User: The target is a DUF1844 domain-containing protein from Acidobacteriota: MFDRQQAESAGPTPASTATSESPSNSASRAGSAEAPTFIGFVAGLVHSAATYLGLAPNPASGKTEVDLKAAQQMIEILSMLERKTKGNLTPEEERFLQNSLTDLRLTYVRVATSQR

The starting nanobody, numbered sequentially along its chain: QVQLVESGGGSVQAGGSLRLSCAASGSTFALRIMGWFRQAPGKEREGVAALSTRDGSTYYANSVKGRFTVSLDNAKNTVYLQMNSLKPEDTALYYCAASILSLSPEYFDDYIDYWGQGTQVTVSA

The predicted pose of the binder on its target:
């Protein structure tokens, strides 16, 4: 683990090569030993959106699949969170949400145009 | 899908240097953090170095700061780990890893989406 991770103690498992329950399940990691964080919550939503865009395998099926309607809904939820939290985020939280939305929106357009 | 393939491992005497390479293929435009972990026999896997593909920022484990440098060649989709002043304690199986989340590299441990198969580094006294 990186030194920063010592304080959190929620470290990645040595069983990453076991593949069945490794880092692909970020939601369970977010709820492990600590109170939820904004970054952890948003990371779960961003990952779901990215999965619907085909950027990572679906954790349940193991397959890469595209669902543009679900991706759009996740992006809309994240956009709403950005508006509702304006002025109340740390610089890192704000940067993560802004960068994630920019990336997801660009990817959405890329995937939507390749679906035609 | 993304595949990560490490190379450059080997044996070297203490004080020597090695450079590891990790070539990424597939949907590489989606990768936002790339980096390196290592696992010595009987030890837990630990983070070594990470790099943001967005802004080039880096993070290092304290045990390797000043000796190891992570870098990225965007044109080749390849991340490197330059390891200088190697010590026997650096002996481990080194893994390339990547995340699709745009976080600071110091949080890389928690959000890994892809792993390589690993390349062995052995440092003799």
């Amino acid at each position: 683990m990186f030194d920063r991770q010592q304080a959190e103690s929620a470290g990645p498992t040595p069983a990453s090569t076991a593949t069945s329950e490794s880092p692909s399940n970020s939601a369970s990691r977010a709820g492990s030993a600590e109170a939820p964080t904004f970054i952890g919550f948003v990371a779960g939503l961003v990952h779901s959106a990215a999965t619907y865009l085909g950027l990572a395998p679906n954790p349940a099926s193991g397959k890469t699949e595209v669902d543009l309607k679900a991706a759009q809904q996740m992006i809309e939820i994240l956009s709403m969170l950005e508006r509702k939290t304006k002025g109340n985020l740390t610089p890192e939280e704000e940067r993560f949400l802004q960068n994630s939305l920019t990336d997801l929106r660009l990817t959405y357009v890329r995937v939507a145009t390749s679906q035609r | 899908q993304v595949q990560l393939v490490e190379s450059g491992g080997g044996s070297v005497q203490a004080g020597g240097s090695l450079r590891l390479s990790c070539a990424a293929s597939g949907s590489t435009f989606a990768l936002r953090i790339m980096g390196w972990f290592r696992q010595a026999p009987g030890k837990e896997r630990e983070g070594v170095a990470a790099l943001s593909t967005r802004d080039g920022s880096t993070y290092y484990a304290n045990s390797v700061k000043g000796r190891f440098t992570v870098s990225l060649d965007n044109a080749k989709n390849t991340v490197y780990l330059q390891m200088n002043s190697l010590k026997p304690e650096d002996t481990a199986l080194y893994y390339c890893a990547a995340s699709i989340l745009s976080l600071s590299p110091e949080y890389f441990d928690d959000y890994i989406d892809y792993w390589g198969q690993g390349t062995q580094v052995t440092v003799s006294a």

Expert: Every structure and binding outcome here is predicted rather than measured.

User: Is the I112K variant worth pursuing for binding?

Expert: Yes, it is predicted to bind better. Neither isoleucine nor lysine at this CDR3 position keeps a steady hold on the target. The pose shifts: binder Leu103 and Tyr107 reach target Ile39, while binder Ala50 and Tyr59 leave target Phe2. The benefit may therefore be indirect. I112K enters the working design.

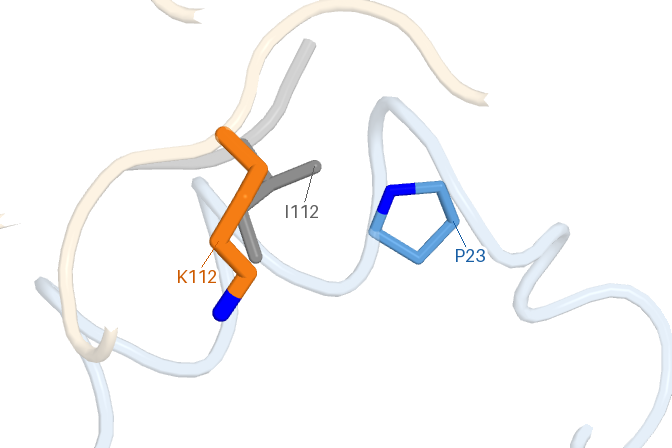
I112K, with the old side chain in gray, the new one in orange and target Pro23 in blue. Only one of the repeated predictions is pictured each time, with dashes for its possible hydrogen bonds; a bond that most other predictions lack is treated as absent in the text.

User: Would ordering R32Y give me a better binder than I have now?

Expert: No, the prediction is a worse binder. Arg32 in CDR1 forms a salt bridge with target Asp103. Tyrosine rests against that aspartate but has no charge to pair with it, which probably explains the loss. The pose also shifts, and binder Ser102 loses its hydrogen bond to the same aspartate.

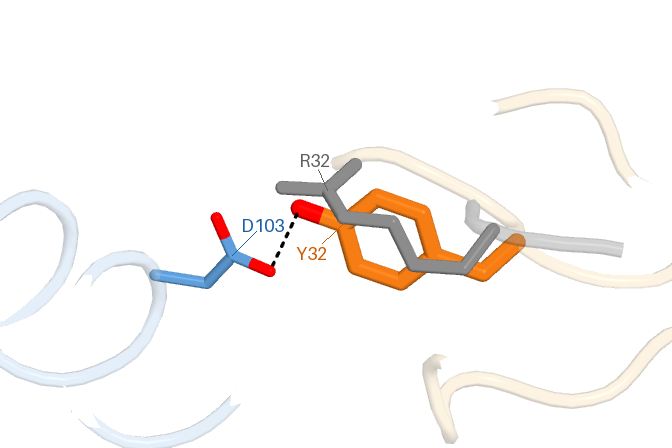
R32Y beside target Asp103.

User: Can I order Y107F without worrying about losing binding?

Expert: No, binding is expected to drop. Either ring at this CDR3 position lies against target Ile39 and Glu92, but only tyrosine hydrogen-bonds to the glutamate. Its hydroxyl seems to matter, though the pose moves too.

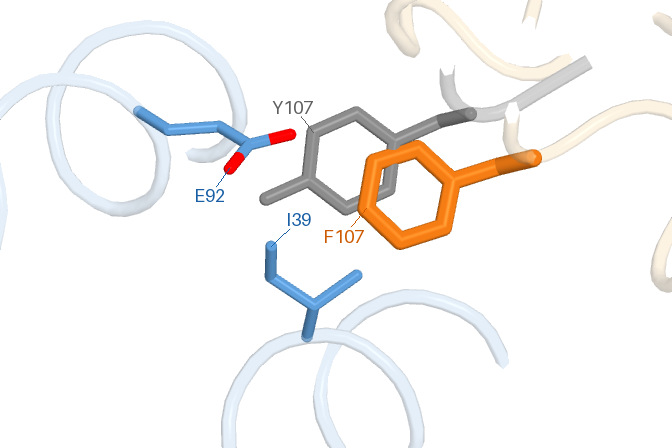
Y107F with target Ile39 and Glu92.

User: Does R32G gain or lose affinity compared with the working design?

Expert: It loses predicted affinity. Glycine gives up the salt bridge to target Asp103 and supplies no lasting contact in the shifted pose. This again suggests that the charge pair is useful.

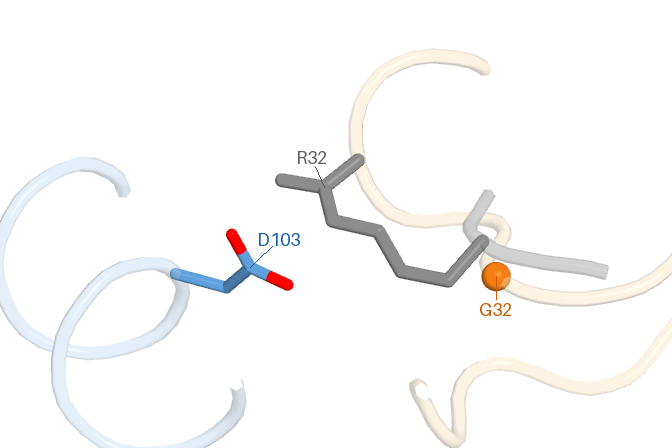
R32G beside target Asp103.

User: Assume Y114N is introduced. Is binding predicted to drop?

Expert: Yes, it is predicted to drop sharply. Tyr114 in CDR3 hydrogen-bonds to the backbone of Leu55, in a target loop. With asparagine, the pose shifts and that contact disappears. Asparagine can form hydrogen bonds too, but is probably too short to make this one.

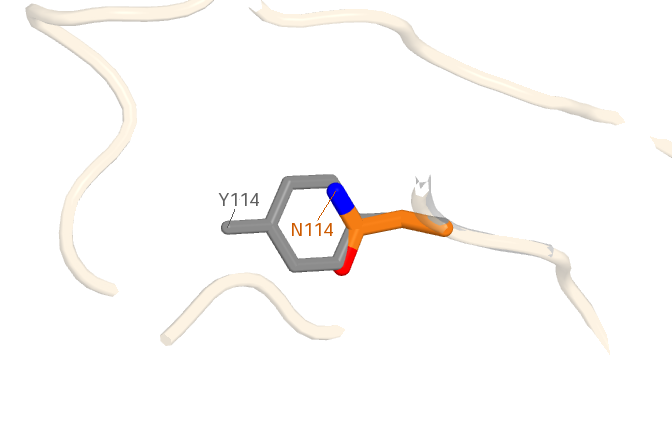
Y114N, with the old binder laid onto the new pose.

User: Verdict on R32T/L103I?

Expert: Strongly detrimental, as predicted. In the working design, Arg32 pairs with target Asp103, and Leu103 in CDR3 nestles against target Ile39 and Phe96. The variant cannot be placed reliably, so its contacts are unknown. Losing the charge and moving the hydrophobic side chain's branch point could both contribute.

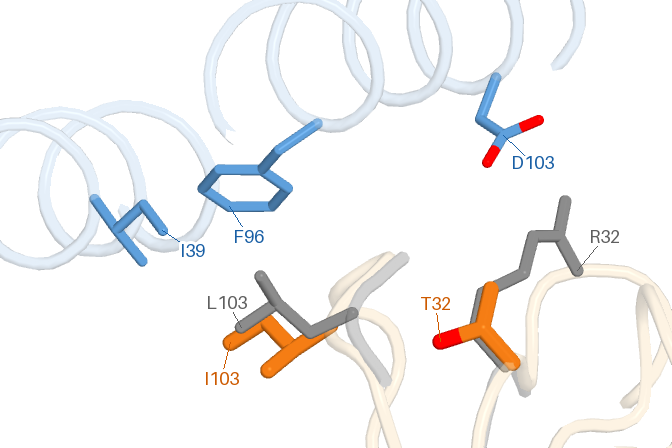
R32T/L103I laid onto the earlier pose, with target Ile39, Phe96 and Asp103.

User: Is L101V/D110K worth pursuing for binding?

Expert: No, it is predicted to bind worse. Leu101 in CDR3 touches target Ala43, Val46, His47 and Phe96. The variant adopts a different pose, where the shorter valine keeps only His47 and Phe96. Binder Asp110, also in CDR3, has no steady partner, and its lysine replacement just grazes target Gly40. Reduced hydrophobic packing is a plausible cause, but the two mutations are not separated.

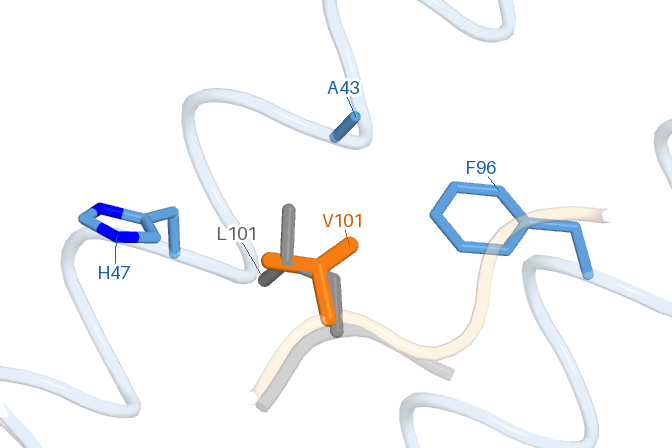
L101V with target Ala43, His47 and Phe96, the old binder laid onto the new pose.

User: Would ordering F29L/R54K give me a better binder?

Expert: No, a far worse one is predicted. Phe29 in CDR1 lies against target Leu55, Thr107 and Arg110, and leucine holds none of them. Arg54 in CDR2 touches target Asn99 and forms a salt bridge with Asp103, whereas lysine only hydrogen-bonds to Asn99. As the pose shifts, binder Leu103 also leaves target Ile39. Both mutations look conservative, yet either may sacrifice needed shape or reach.

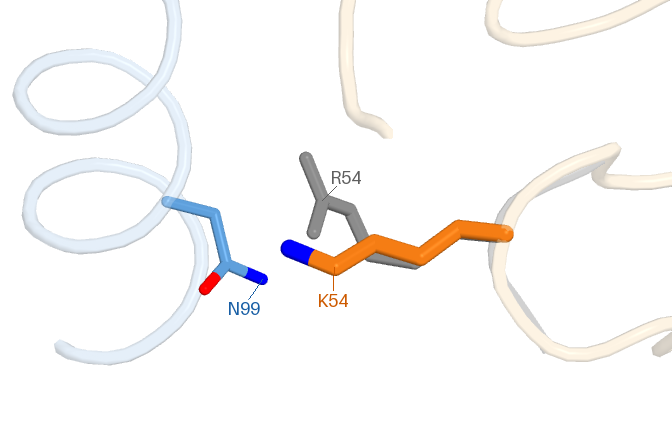
R54K with target Asn99, the old binder laid onto the new pose.

User: Can I order I100L/L101K without risking binding?

Expert: No, binding is expected to fall steeply. In CDR3, Ile100 leans on target His47, and Leu101 covers the patch formed by target Ala43, Val46, His47 and Phe96. No trustworthy pose emerges for the variant. A charge on that largely nonpolar surface is probably costly, though I100L may contribute.

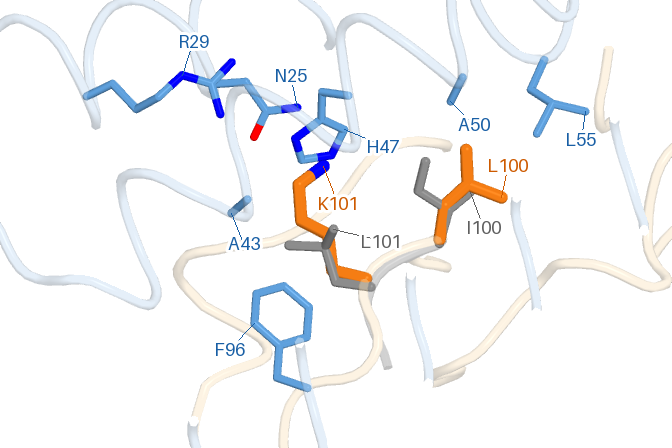
I100L/L101K laid onto the earlier pose, with target residues including Ala43, His47 and Phe96.

User: Does L103W gain or lose affinity against the working design?

Expert: It loses a great deal of predicted affinity. Binder Leu103 fits against target Ile39 and Phe96, while the tryptophan variant has no dependable placement. Both side chains are hydrophobic, so excess bulk is the likelier problem.

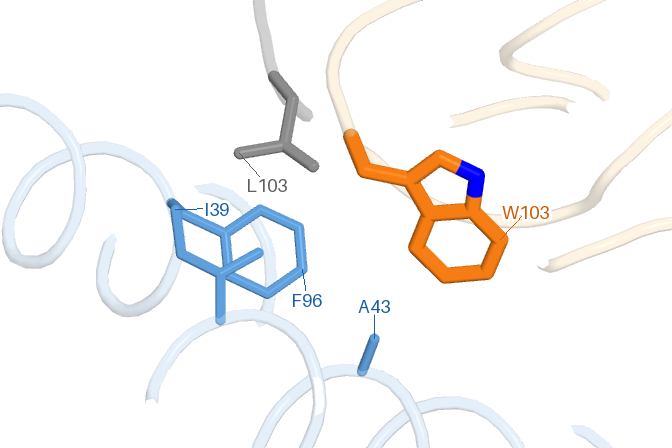
L103W with target Ile39, Ala43 and Phe96.

User: Suppose F29Y/L101N is introduced. Is binding predicted to drop?

Expert: Yes, a large drop is predicted. Binder Tyr29 keeps target Leu55 and Arg110 but loses Thr107, and binder Asn101 retains only target Phe96 from leucine's patch. In the shifted pose, binder Gln1 meets target Thr64 and binder Tyr107 leaves target Ile39. A polar amide probably suits the patch poorly, but its effect cannot be separated from that of F29Y.

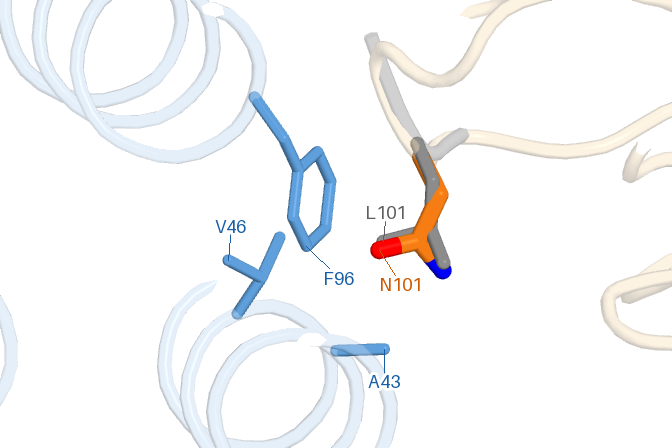
L101N with target Ala43, Val46 and Phe96, the old binder laid onto the new pose.

User: Verdict on D110E/Y111W?

Expert: Highly detrimental in the prediction. Binder position 110 has no stable contact with either acid in place. Tyr111 in CDR3 touches target Ala43, and tryptophan adds target His47 as the pose shifts. These contacts do not explain the loss: touching more of the target need not help.

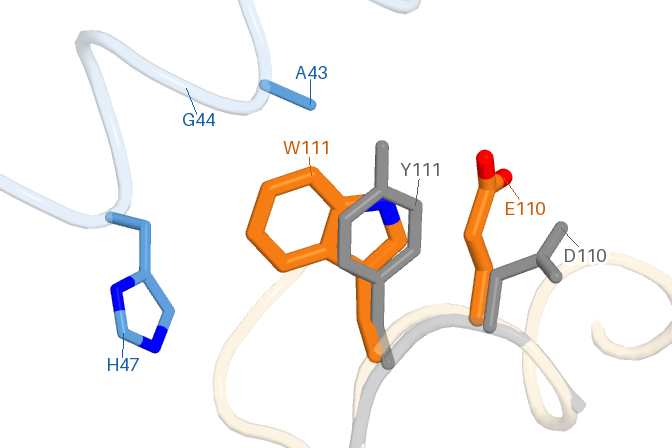
D110E/Y111W with target Ala43, Gly44 and His47, the old binder laid onto the new pose.

User: Is S102P/S104G worth pursuing for binding?

Expert: Yes, it is predicted to bind better. Ser102 in CDR3 hydrogen-bonds to target Asp103. Proline instead settles against target Phe96, Asn99 and Ser100 in a shifted pose. Binder Ser104 only brushes target Glu92, and glycine makes no steady contact. Proline may add packing and stiffen the loop while glycine accommodates the bend, but neither can be credited alone. Both join I112K in the working design.

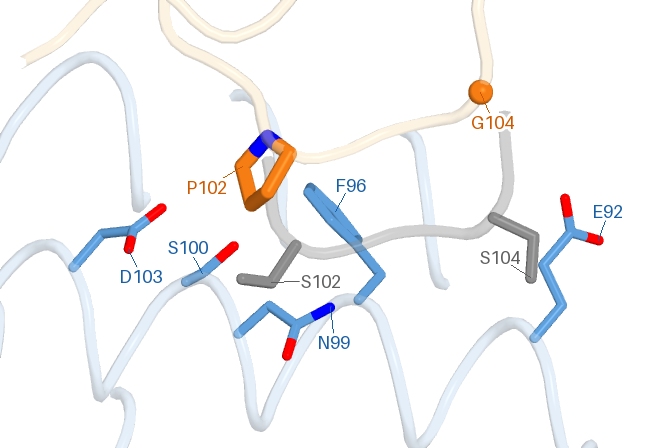
S102P/S104G with target Glu92, Phe96, Asn99, Ser100 and Asp103.

User: Would ordering A30V/R32G give me a better binder than I have now?

Expert: No, a worse binder is expected. Valine at CDR1 position 30 touches target Leu55, as alanine does. Glycine again removes the salt bridge to target Asp103, and binder Leu101 slips off target His47 as the pose moves. R32G is unfavorable alone in the earlier working design, making it the likely cause.

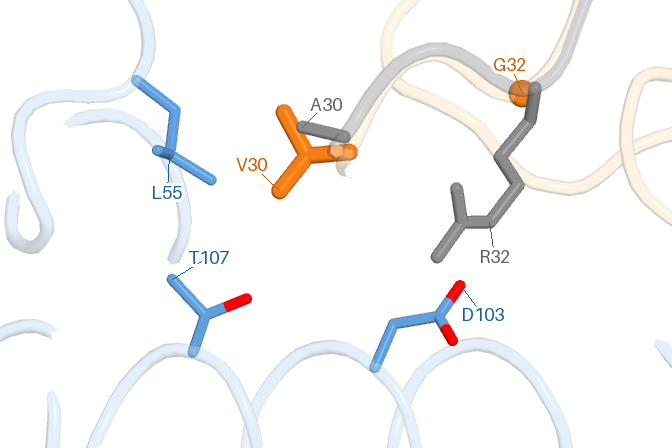
A30V/R32G with target Leu55, Asp103 and Thr107.

User: Can I order F29Q/D113N without worrying about binding?

Expert: No, predicted binding falls a long way. Binder Phe29 contacts target Leu55, Thr107 and Arg110, and Asp113 in CDR3 hydrogen-bonds to target His47. The variant sits in a different pose, with neither amide steadily engaged. The missing ring, the missing carboxylate or both could be responsible.

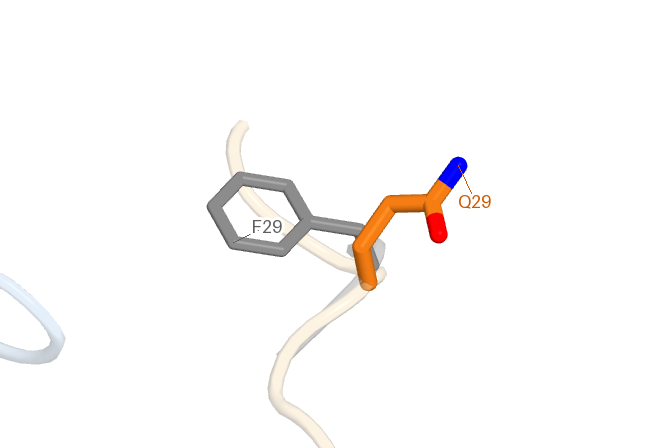
F29Q, with the old binder laid onto the new pose.

User: Does L101K alone gain or lose affinity compared with the working design?

Expert: It is predicted to lose affinity heavily. Leucine covers target Ala43, Val46, His47 and Phe96, whereas the lysine variant yields no reliable pose. The mutation is thus harmful without I100L, probably because burying a charge there is costly.

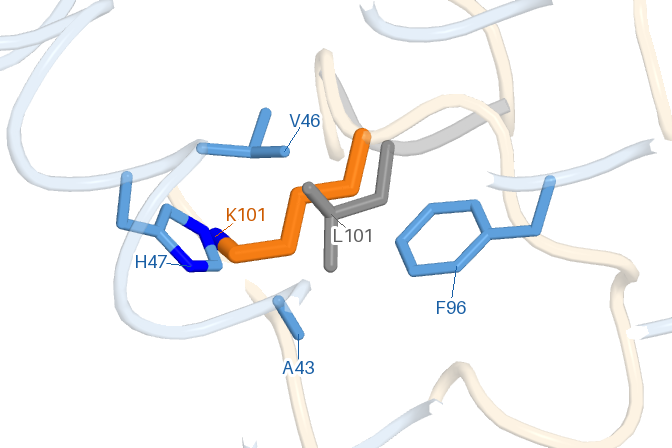
L101K laid onto the earlier pose, with target Ala43, Val46, His47 and Phe96.

User: Which design comes out best?

Expert: The one carrying S102P/S104G/I112K: QVQLVESGGGSVQAGGSLRLSCAASGSTFALRIMGWFRQAPGKEREGVAALSTRDGSTYYANSVKGRFTVSLDNAKNTVYLQMNSLKPEDTALYYCAASILPLGPEYFDDYKDYWGQGTQVTVSA

It is predicted to bind better than the starting nanobody, with moderate confidence in its interface.

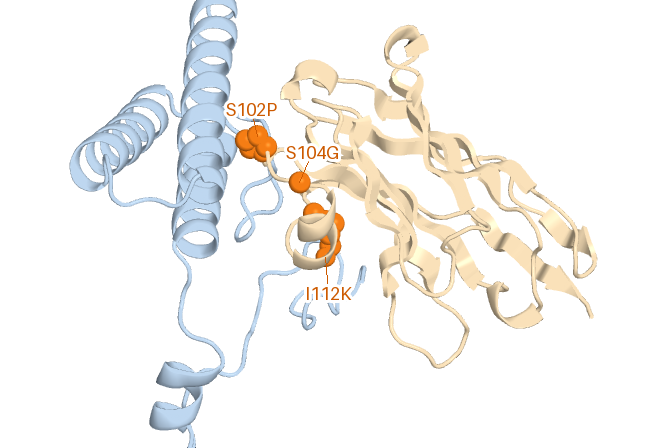
The final complex, with the target pale blue, the binder pale orange and the mutated side chains as orange spheres.

User: What does this target want from a binder?

Expert: The predictions favor well-fitted nonpolar CDR3 side chains against the target's helices. Binder Leu101 covers target Ala43, Val46, His47 and Phe96, and binder Leu103 meets target Ile39 and Phe96. Binder Pro102, favored together with Gly104, extends that packing, while Lys112 seems to help indirectly.

Around this core, they favor binder Arg32 paired with target Asp103, and tyrosines at binder positions 107 and 114 to hydrogen-bond with target Glu92 and the Leu55 backbone, respectively. The binder's aromatic Phe29, basic Arg54 and acidic Asp113 also look worth keeping, though that evidence comes only from paired mutations.

The predictions argue against charge at binder position 101, and less directly against a shorter or polar residue there. They also disfavor a bulky ring at 103, losing the arginine at 32, and giving up either tyrosine's hydrogen bond.